# Fitting a minibinder around a phenylalanine on a fungal deaminase

A phenylalanine projects from a serine-rich helix of the target, a CMP/dCMP-type deaminase domain-containing protein from Pseudogymnoascus. Its ring offers a broad nonpolar surface among small polar neighbours, and a 76-residue minibinder is modelled around it. All structures and outcomes here are computed predictions, with no binding measured.

Target sequence: MSTTAIPLHPPTALPASAAAHSLAPSALSSLSFLASSARSAAYAPYSRFRVGAAVLLSDGTEVSGANIENASYPVGTCAERVALGSAIMSLLDHGQNKRAKVEVGEVEREERAGVAEFKGGWKKGTFRALAVTSDAVGVISPCGMCRQFIKEFCDASMPVYMFDKVGNFHVLTVEQLLPLSFTMDSMPDLVATAKAREKAA

Starting binder: DRLLRALRSMSPEQRRAVIRFLRAILEDQDVPVEEGMSLEELVELAEENPYFRMLEGMGEDDFYDILMRMARFYRR

Predicted complex (target, then binder):
Amino acid sequence: MSTTAIPLHPPTALPASAAAHSLAPSALSSLSFLASSARSAAYAPYSRFRVGAAVLLSDGTEVSGANIENASYPVGTCAERVALGSAIMSLLDHGQNKRAKVEVGEVEREERAGVAEFKGGWKKGTFRALAVTSDAVGVISPCGMCRQFIKEFCDASMPVYMFDKVGNFHVLTVEQLLPLSFTMDSMPDLVATAKAREKAA
Amino acid sequence: DRLLRALRSMSPEQRRAVIRFLRAILEDQDVPVEEGMSLEELVELAEENPYFRMLEGMGEDDFYDILMRMARFYRR
């Protein structure tokens, strides 16, 4: 999908966009402000280019992150992954404190040889929206690694908002950002092959 | 002027946090904010800021809720 075909919306369009995705306009506005503010936490000594991100959870919680650069650029961690990773870790920590949340329901365990299944505090619908901002004059979008990371945990229909410095935005769903993505469900033969090689050694 | 009314109605601690939020947004966009600037001057600059246009058309309750959410983030 070409970025030239994607509309750039003014800030005043944000409430209508929120409604189109079943989000409270105030939650999305606060998410945008939080993502913008998160840039101040960036560790970007090499490029001096800051990116901020924030994710909205179904309980109204908003978690932010900023990029963490490395002298070897491929080693760096994008703002989107910092924000989403922090949110995921927060949910896992809350799941471990069962006294405060036992009455909501029990986490069902799956027993599978050789692979631990995540039974943490997230499920379909846990992440409601993600916002990204940057120092750029224009809008930037998540990189390929971030798109794959987001798709692992977020519903295909979840909107991803990409803001410029003055609040204009593009919005795309996770599916629109990464169609036909790589998943472990698409590679069962690779896992079987690896196990066969281990036995033969 | 609902921003000024909101600031005057909140607790002193909440007001200070919202003021930090407003300063942060303005400074990020290279709008100079002096230490001695009056509340009224700060509010005028903030209300003209493009980011606050996201709030146009929202009712007073939603507007206040956003300020309280940002106050929690900027509370120190």

The phenylalanine is target F33, and the starting binder surrounds it with F21, Y51, L55, I66 and M70. Elsewhere, binder D28 forms salt bridges with target R39 and R50, and binder R69 pairs with target E62. Each candidate is made from, and compared with, the best design so far, called the template.

## 1. E56I

Computationally, the binder carrying E56I binds far less favorably than the template, and the substitution is dropped. Binder E56, on helix 4, only grazes target T12 and P15, yet with isoleucine there the binder finds no reliable placement. Such marginal contacts do not explain so large a loss.

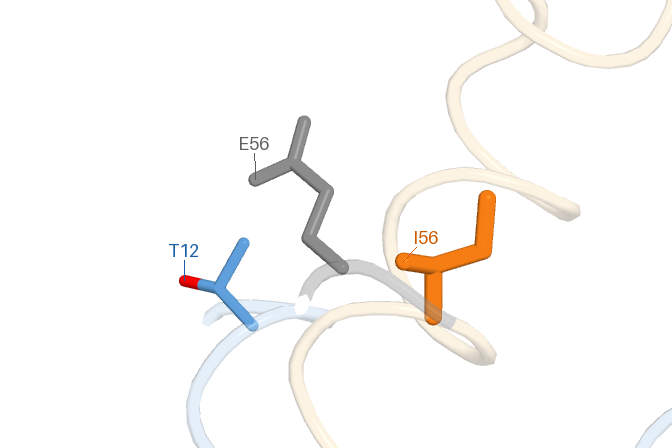
E56I near target T12, overlaid on the template's pose, with the old side chain gray, the new one orange and the target blue. Each close-up shows one of several predicted models, with close polar atoms joined by dashes; the text counts only contacts that most of the models share.

## 2. R53H

Variant R53H shows a predicted gain in affinity and becomes the template. Histidine, like arginine before it, merely brushes target P11 and T12 from helix 4. The differences lie elsewhere: binder Y51 gains a main-chain hydrogen bond with target V166, while binder D62 and I66 meet target P25 and S30, respectively. The shorter, largely neutral side chain may let the binder settle more closely.

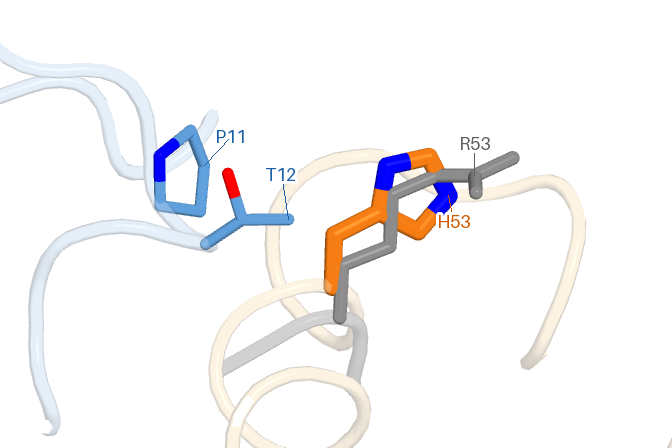
R53H beside target P11 and T12.

## 3. Y51Q, E56L, I66L and R69D

Carrying Y51Q, E56L, I66L and R69D, the binder is expected to attach far less firmly, and none of the four is kept. In the template, binder Y51 hydrogen-bonds to target S32 and lies against F33, S36, V166 and G167. Binder I66 covers target S26, S29, S30 and F33, binder R69 rests on target A27, and binder E56 skims target T12.

The candidate has no dependable bound arrangement. Losing an aromatic ring and reversing a charge are both plausible causes, but their effects cannot be separated from those of the new leucines.

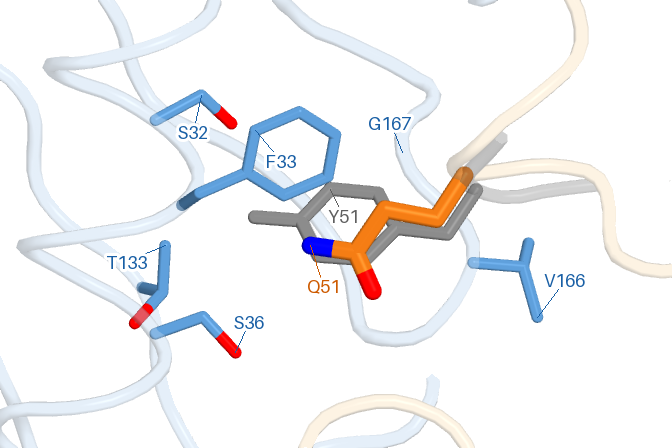
Y51Q overlaid on the template's pose, among target S32, F33, S36, V166 and G167.

## 4. D30Y

In the model, the D30Y binder compares very unfavorably with the template, which stands. Binder D30 lies in a loop with no lasting target contact, and tyrosine there hardly reaches target K165. Binder D28 gains a salt bridge to K165 but also approaches the like-charged target D135. Meanwhile binder I25 leaves target F33, binder D62 leaves target P25, and binder D65 loses its hydrogen bond to target S26. The loop substitution appears to disturb the seating of distant parts of the interface.

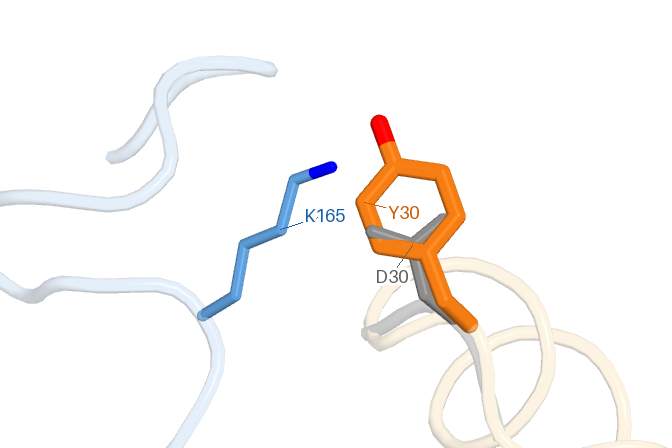
D30Y near target K165, with the template overlaid on the candidate's pose.

## 5. R69E

R69E brings a large loss in predicted affinity and is discarded. Binder R69, on helix 5, leans on target A27, whereas the glutamate candidate cannot be placed with confidence. Target E62, the arginine's partner in the starting design, is nearby, so repulsion between carboxylates is a reasonable inference. The same reading fits R69D in candidate 3.

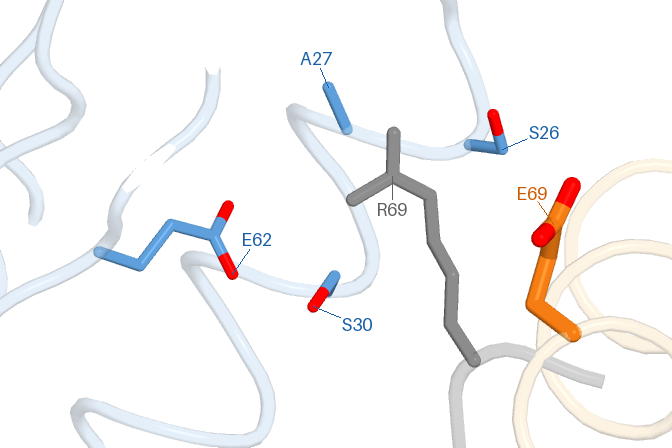
R69E overlaid on the template's pose, with target S26, A27, S30 and E62.

## 6. Q29Y

With Q29Y, the binder is predicted to hold the target much less firmly, so glutamine stays. From helix 2, binder Q29 hydrogen-bonds to the backbone of target K165. The tyrosine candidate yields no convincing complex, perhaps because a rigid ring cannot put its hydroxyl where the flexible amide reaches.

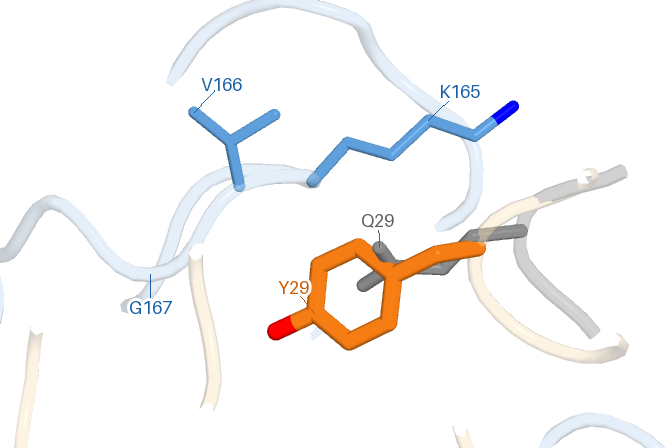
Q29Y overlaid on the template's pose, beside target K165, V166 and G167.

## 7. M54S

Computed binding is far poorer for M54S than for the template, which keeps its methionine. Binder M54 extends from helix 4 to touch target P11 and L14 as well as S29, S32 and F33. With serine, no well-defined binding mode emerges. A short polar side chain probably cannot fill the space between these stretches of the target.

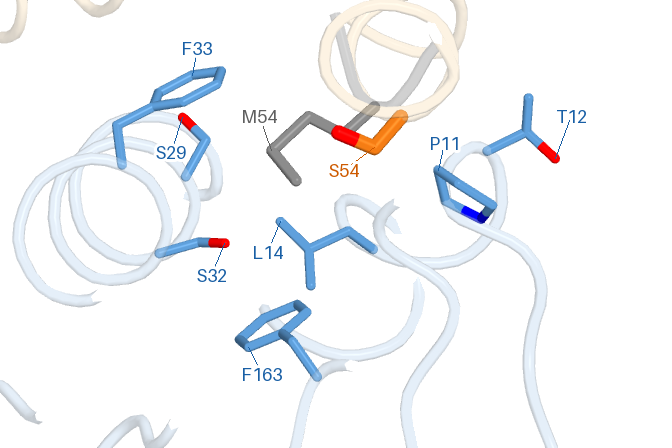
M54S overlaid on the template's pose, among target P11, L14, S29, S32 and F33.

## 8. R69H

Assessed against the target, R69H gives a loss in computed affinity and is set aside. Binder H69 exchanges the arginine's contact with target A27 for packing and a hydrogen bond with target E62. However, hydrogen bonds from binder Y51 to target V166 and from binder D65 to target S26 disappear, as does the contact of binder D62 with target P25. Histidine avoids a negative charge, which may be why it costs less than glutamate, but its new bond apparently does not repay these losses.

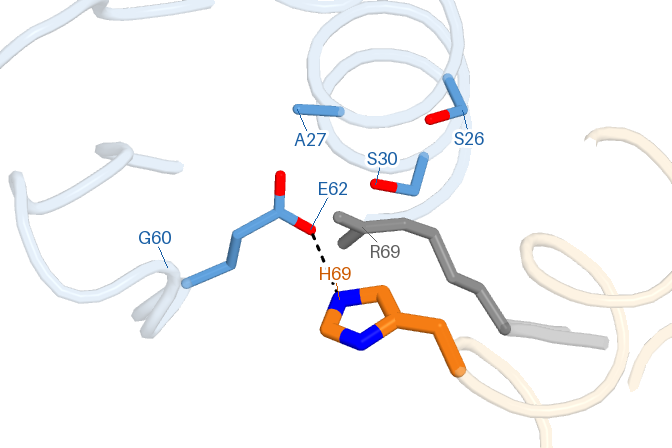
R69H with target S26, A27, S30, G60 and E62.

## 9. I66V

Carrying I66V, the binder is expected to attach more firmly, and this candidate becomes the template. Valine, one carbon smaller, keeps this helix 5 position against target S26 and F33 while giving up S29 and S30. Binder R69 now reaches target S30, binder D28 hydrogen-bonds to target S36, and binder D30 forms a salt bridge with target K165. Trimming the side chain may permit a better overall fit while preserving the nonpolar contact with the target's ring.

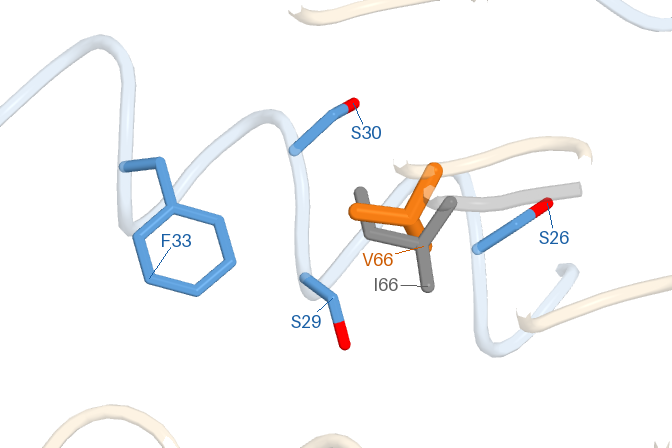
I66V facing target S26, S29, S30 and F33.

## 10. M54A

The M54A binder is modelled as binding far less favorably than the template and is not retained. Alanine still touches target L14 but loses P11, S29, S32 and F33, and the hydrogen bond from binder D28 to target S36 also goes. Since nonpolar alanine and polar serine both fare badly, the likely requirement is methionine's length and volume.

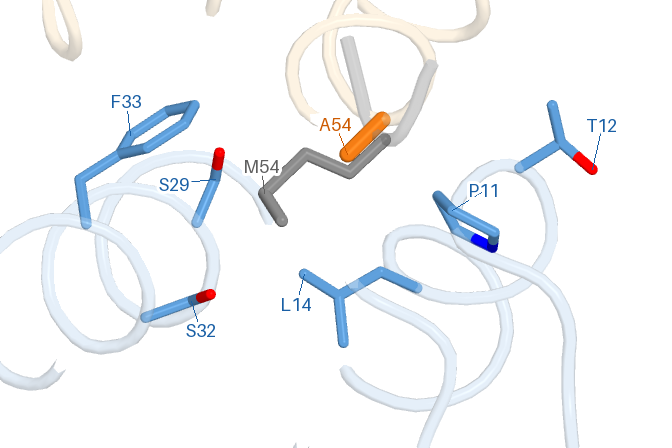
M54A among target P11, T12, L14, S29, S32 and F33.

## 11. I25F, E34K, M58L and F63Q

Together, I25F, E34K, M58L and F63Q give a gain in predicted affinity, and all four enter the template. On helix 2, binder F25 keeps the isoleucine's contact with target F33 and extends to S36. In a loop, binder L58 covers target P15 and P25 as methionine does. Binder positions 34 and 63 have no persistent target contact before or after.

Binder D28 and Y51 both release target S36, and binder D62 leaves target P25. Another aromatic ring beside target F33 is an attractive explanation, but the gain can be assigned only to the group.

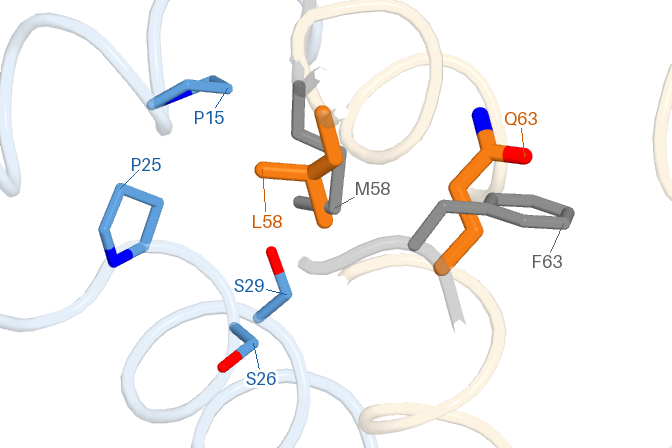
M58L and F63Q with target P15, P25, S26 and S29.

## 12. D28Y

With D28Y, the binder is predicted to attach less firmly, and aspartate remains. Binder D28, on helix 2, forms salt bridges with target R39 and R50 and a backbone hydrogen bond to K165. Tyrosine instead lies against target R39 and K165 and bonds to the backbone of S134, while binder R69 gains a bond to the backbone of target G60. These contacts seem a poor exchange for a negative charge beside the target's arginines.

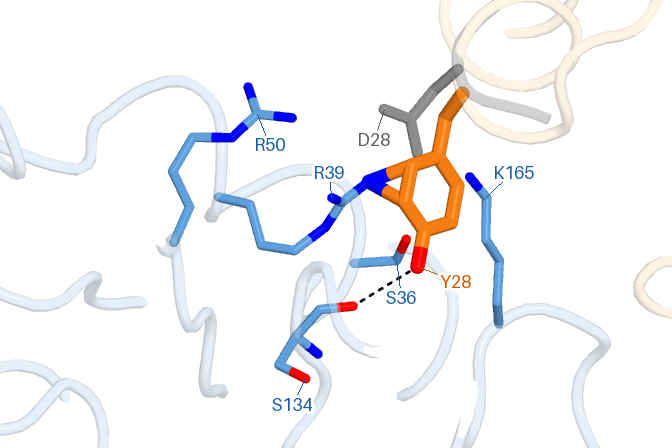
D28Y among target S36, R39, R50, S134 and K165.

## 13. Y51H

Computationally, Y51H binds much less favorably than the template and is dropped. Histidine keeps a good deal of the tyrosine's role: hydrogen bonds with the side chain of target S32 and the main chain of V166, and packing against F33, V166 and G167. It loses the bond to the S32 backbone and the contact with K165. Binder F25 also leaves target S36, although binder R69 gains a bond to target G60. The smaller, more polar ring probably fills this site less well.

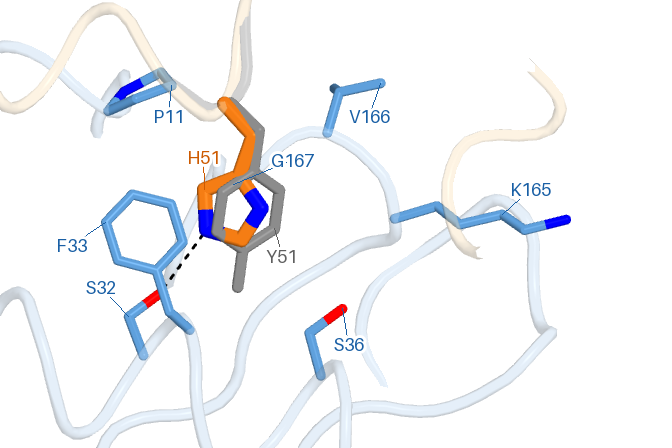
Y51H with target S32, F33, S36, K165, V166 and G167.

## 14. F25I, H53R, L58M and V66F

The combination of F25I, H53R, L58M and V66F shows a large loss in modelled affinity, leaving the template unchanged. The first three restore starting residues: binder I25 touches target F33 but not S36, binder R53 rests on target P11, and binder M58 still covers target P15 and P25. Binder F66 meets target S26, S29 and S30 but loses F33.

Binder P50, Y51 and M54 find new contacts with target V166, S36 and F163, respectively, while hydrogen bonds from binder Q29 to target K165 and from binder Y51 to the target S32 side chain vanish. Bulk at position 66 may displace the binder, in keeping with the benefit of I66V, but undoing the favorable R53H and half of candidate 11 could also contribute.

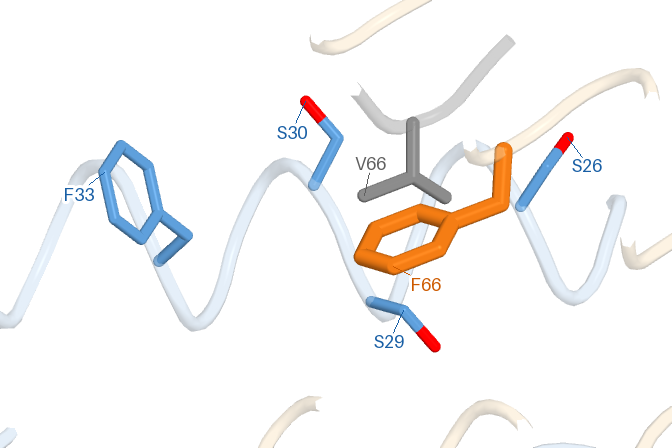
V66F facing target S26, S29, S30 and F33.

## 15. Y51M

Carrying Y51M, the binder is expected to hold less firmly, so tyrosine is retained. Methionine lies against target S32, F33, V166 and G167 and preserves the main-chain bond to V166, but loses the hydrogen bonding to S32 and the contact with K165. As with histidine, binder F25 leaves target S36 and binder R69 bonds to target G60. The penalty is smaller than for histidine, suggesting that nonpolar bulk supplies part of tyrosine's value and its hydroxyl adds more.

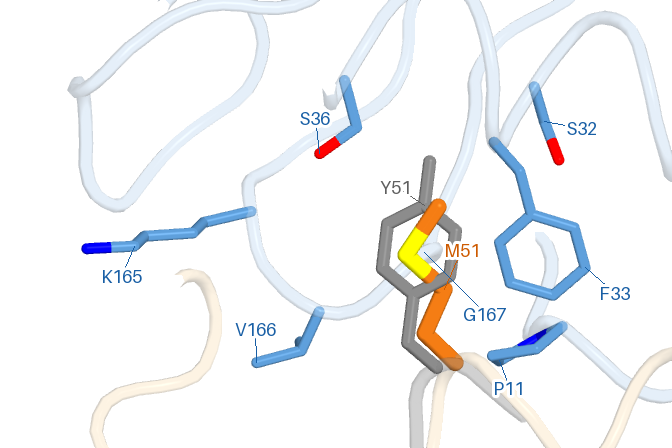
Y51M with target S32, F33, S36, K165, V166 and G167.

## The resulting design

The best design is candidate 11, which carries R53H, I66V, I25F, E34K, M58L and F63Q. It is predicted to bind far better than the starting binder, and its interface is modelled with confidence.

Final binder: DRLLRALRSMSPEQRRAVIRFLRAFLEDQDVPVKEGMSLEELVELAEENPYFHMLEGLGEDDQYDVLMRMARFYRR

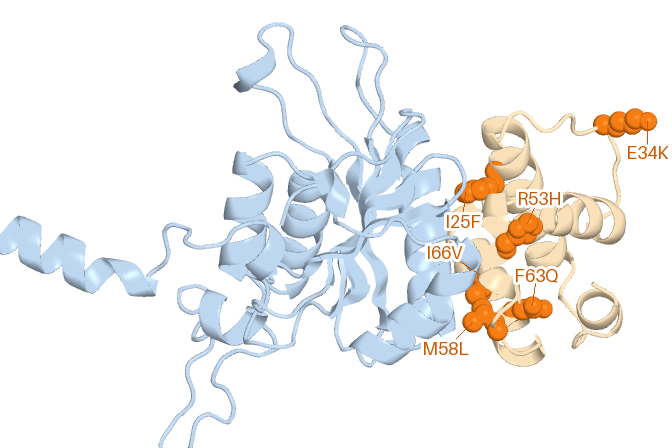
The final complex, with the target pale blue, the binder pale orange and the side chains that differ from the start as orange spheres.

## What the target asks of a binder

The predictions favor a nonpolar enclosure for target F33, built from binder F21, F25, Y51, F52, M54, L55, V66 and M70. Within it, position 51 does best with tyrosine, which combines broad packing with hydrogen bonding to target S32. Position 54 favors a long nonpolar side chain reaching from target P11 and L14 to F33, and position 66 favors compact valine. Binder F25 and L58 are supported only as part of a group, and several members of the enclosure are untested.

Around this core, the predictions favor aspartate at binder position 28 for target R39 and R50, glutamine at 29 for the backbone of target K165, and arginine at 69 near target E62. Histidine is preferred to arginine at 53. They disfavor shortening binder M54, replacing Y51, placing an acid at 69, and introducing tyrosine at 28, 29 or 30. They also disfavor isoleucine at 56, so even a position that scarcely meets the target cannot be assumed free to vary.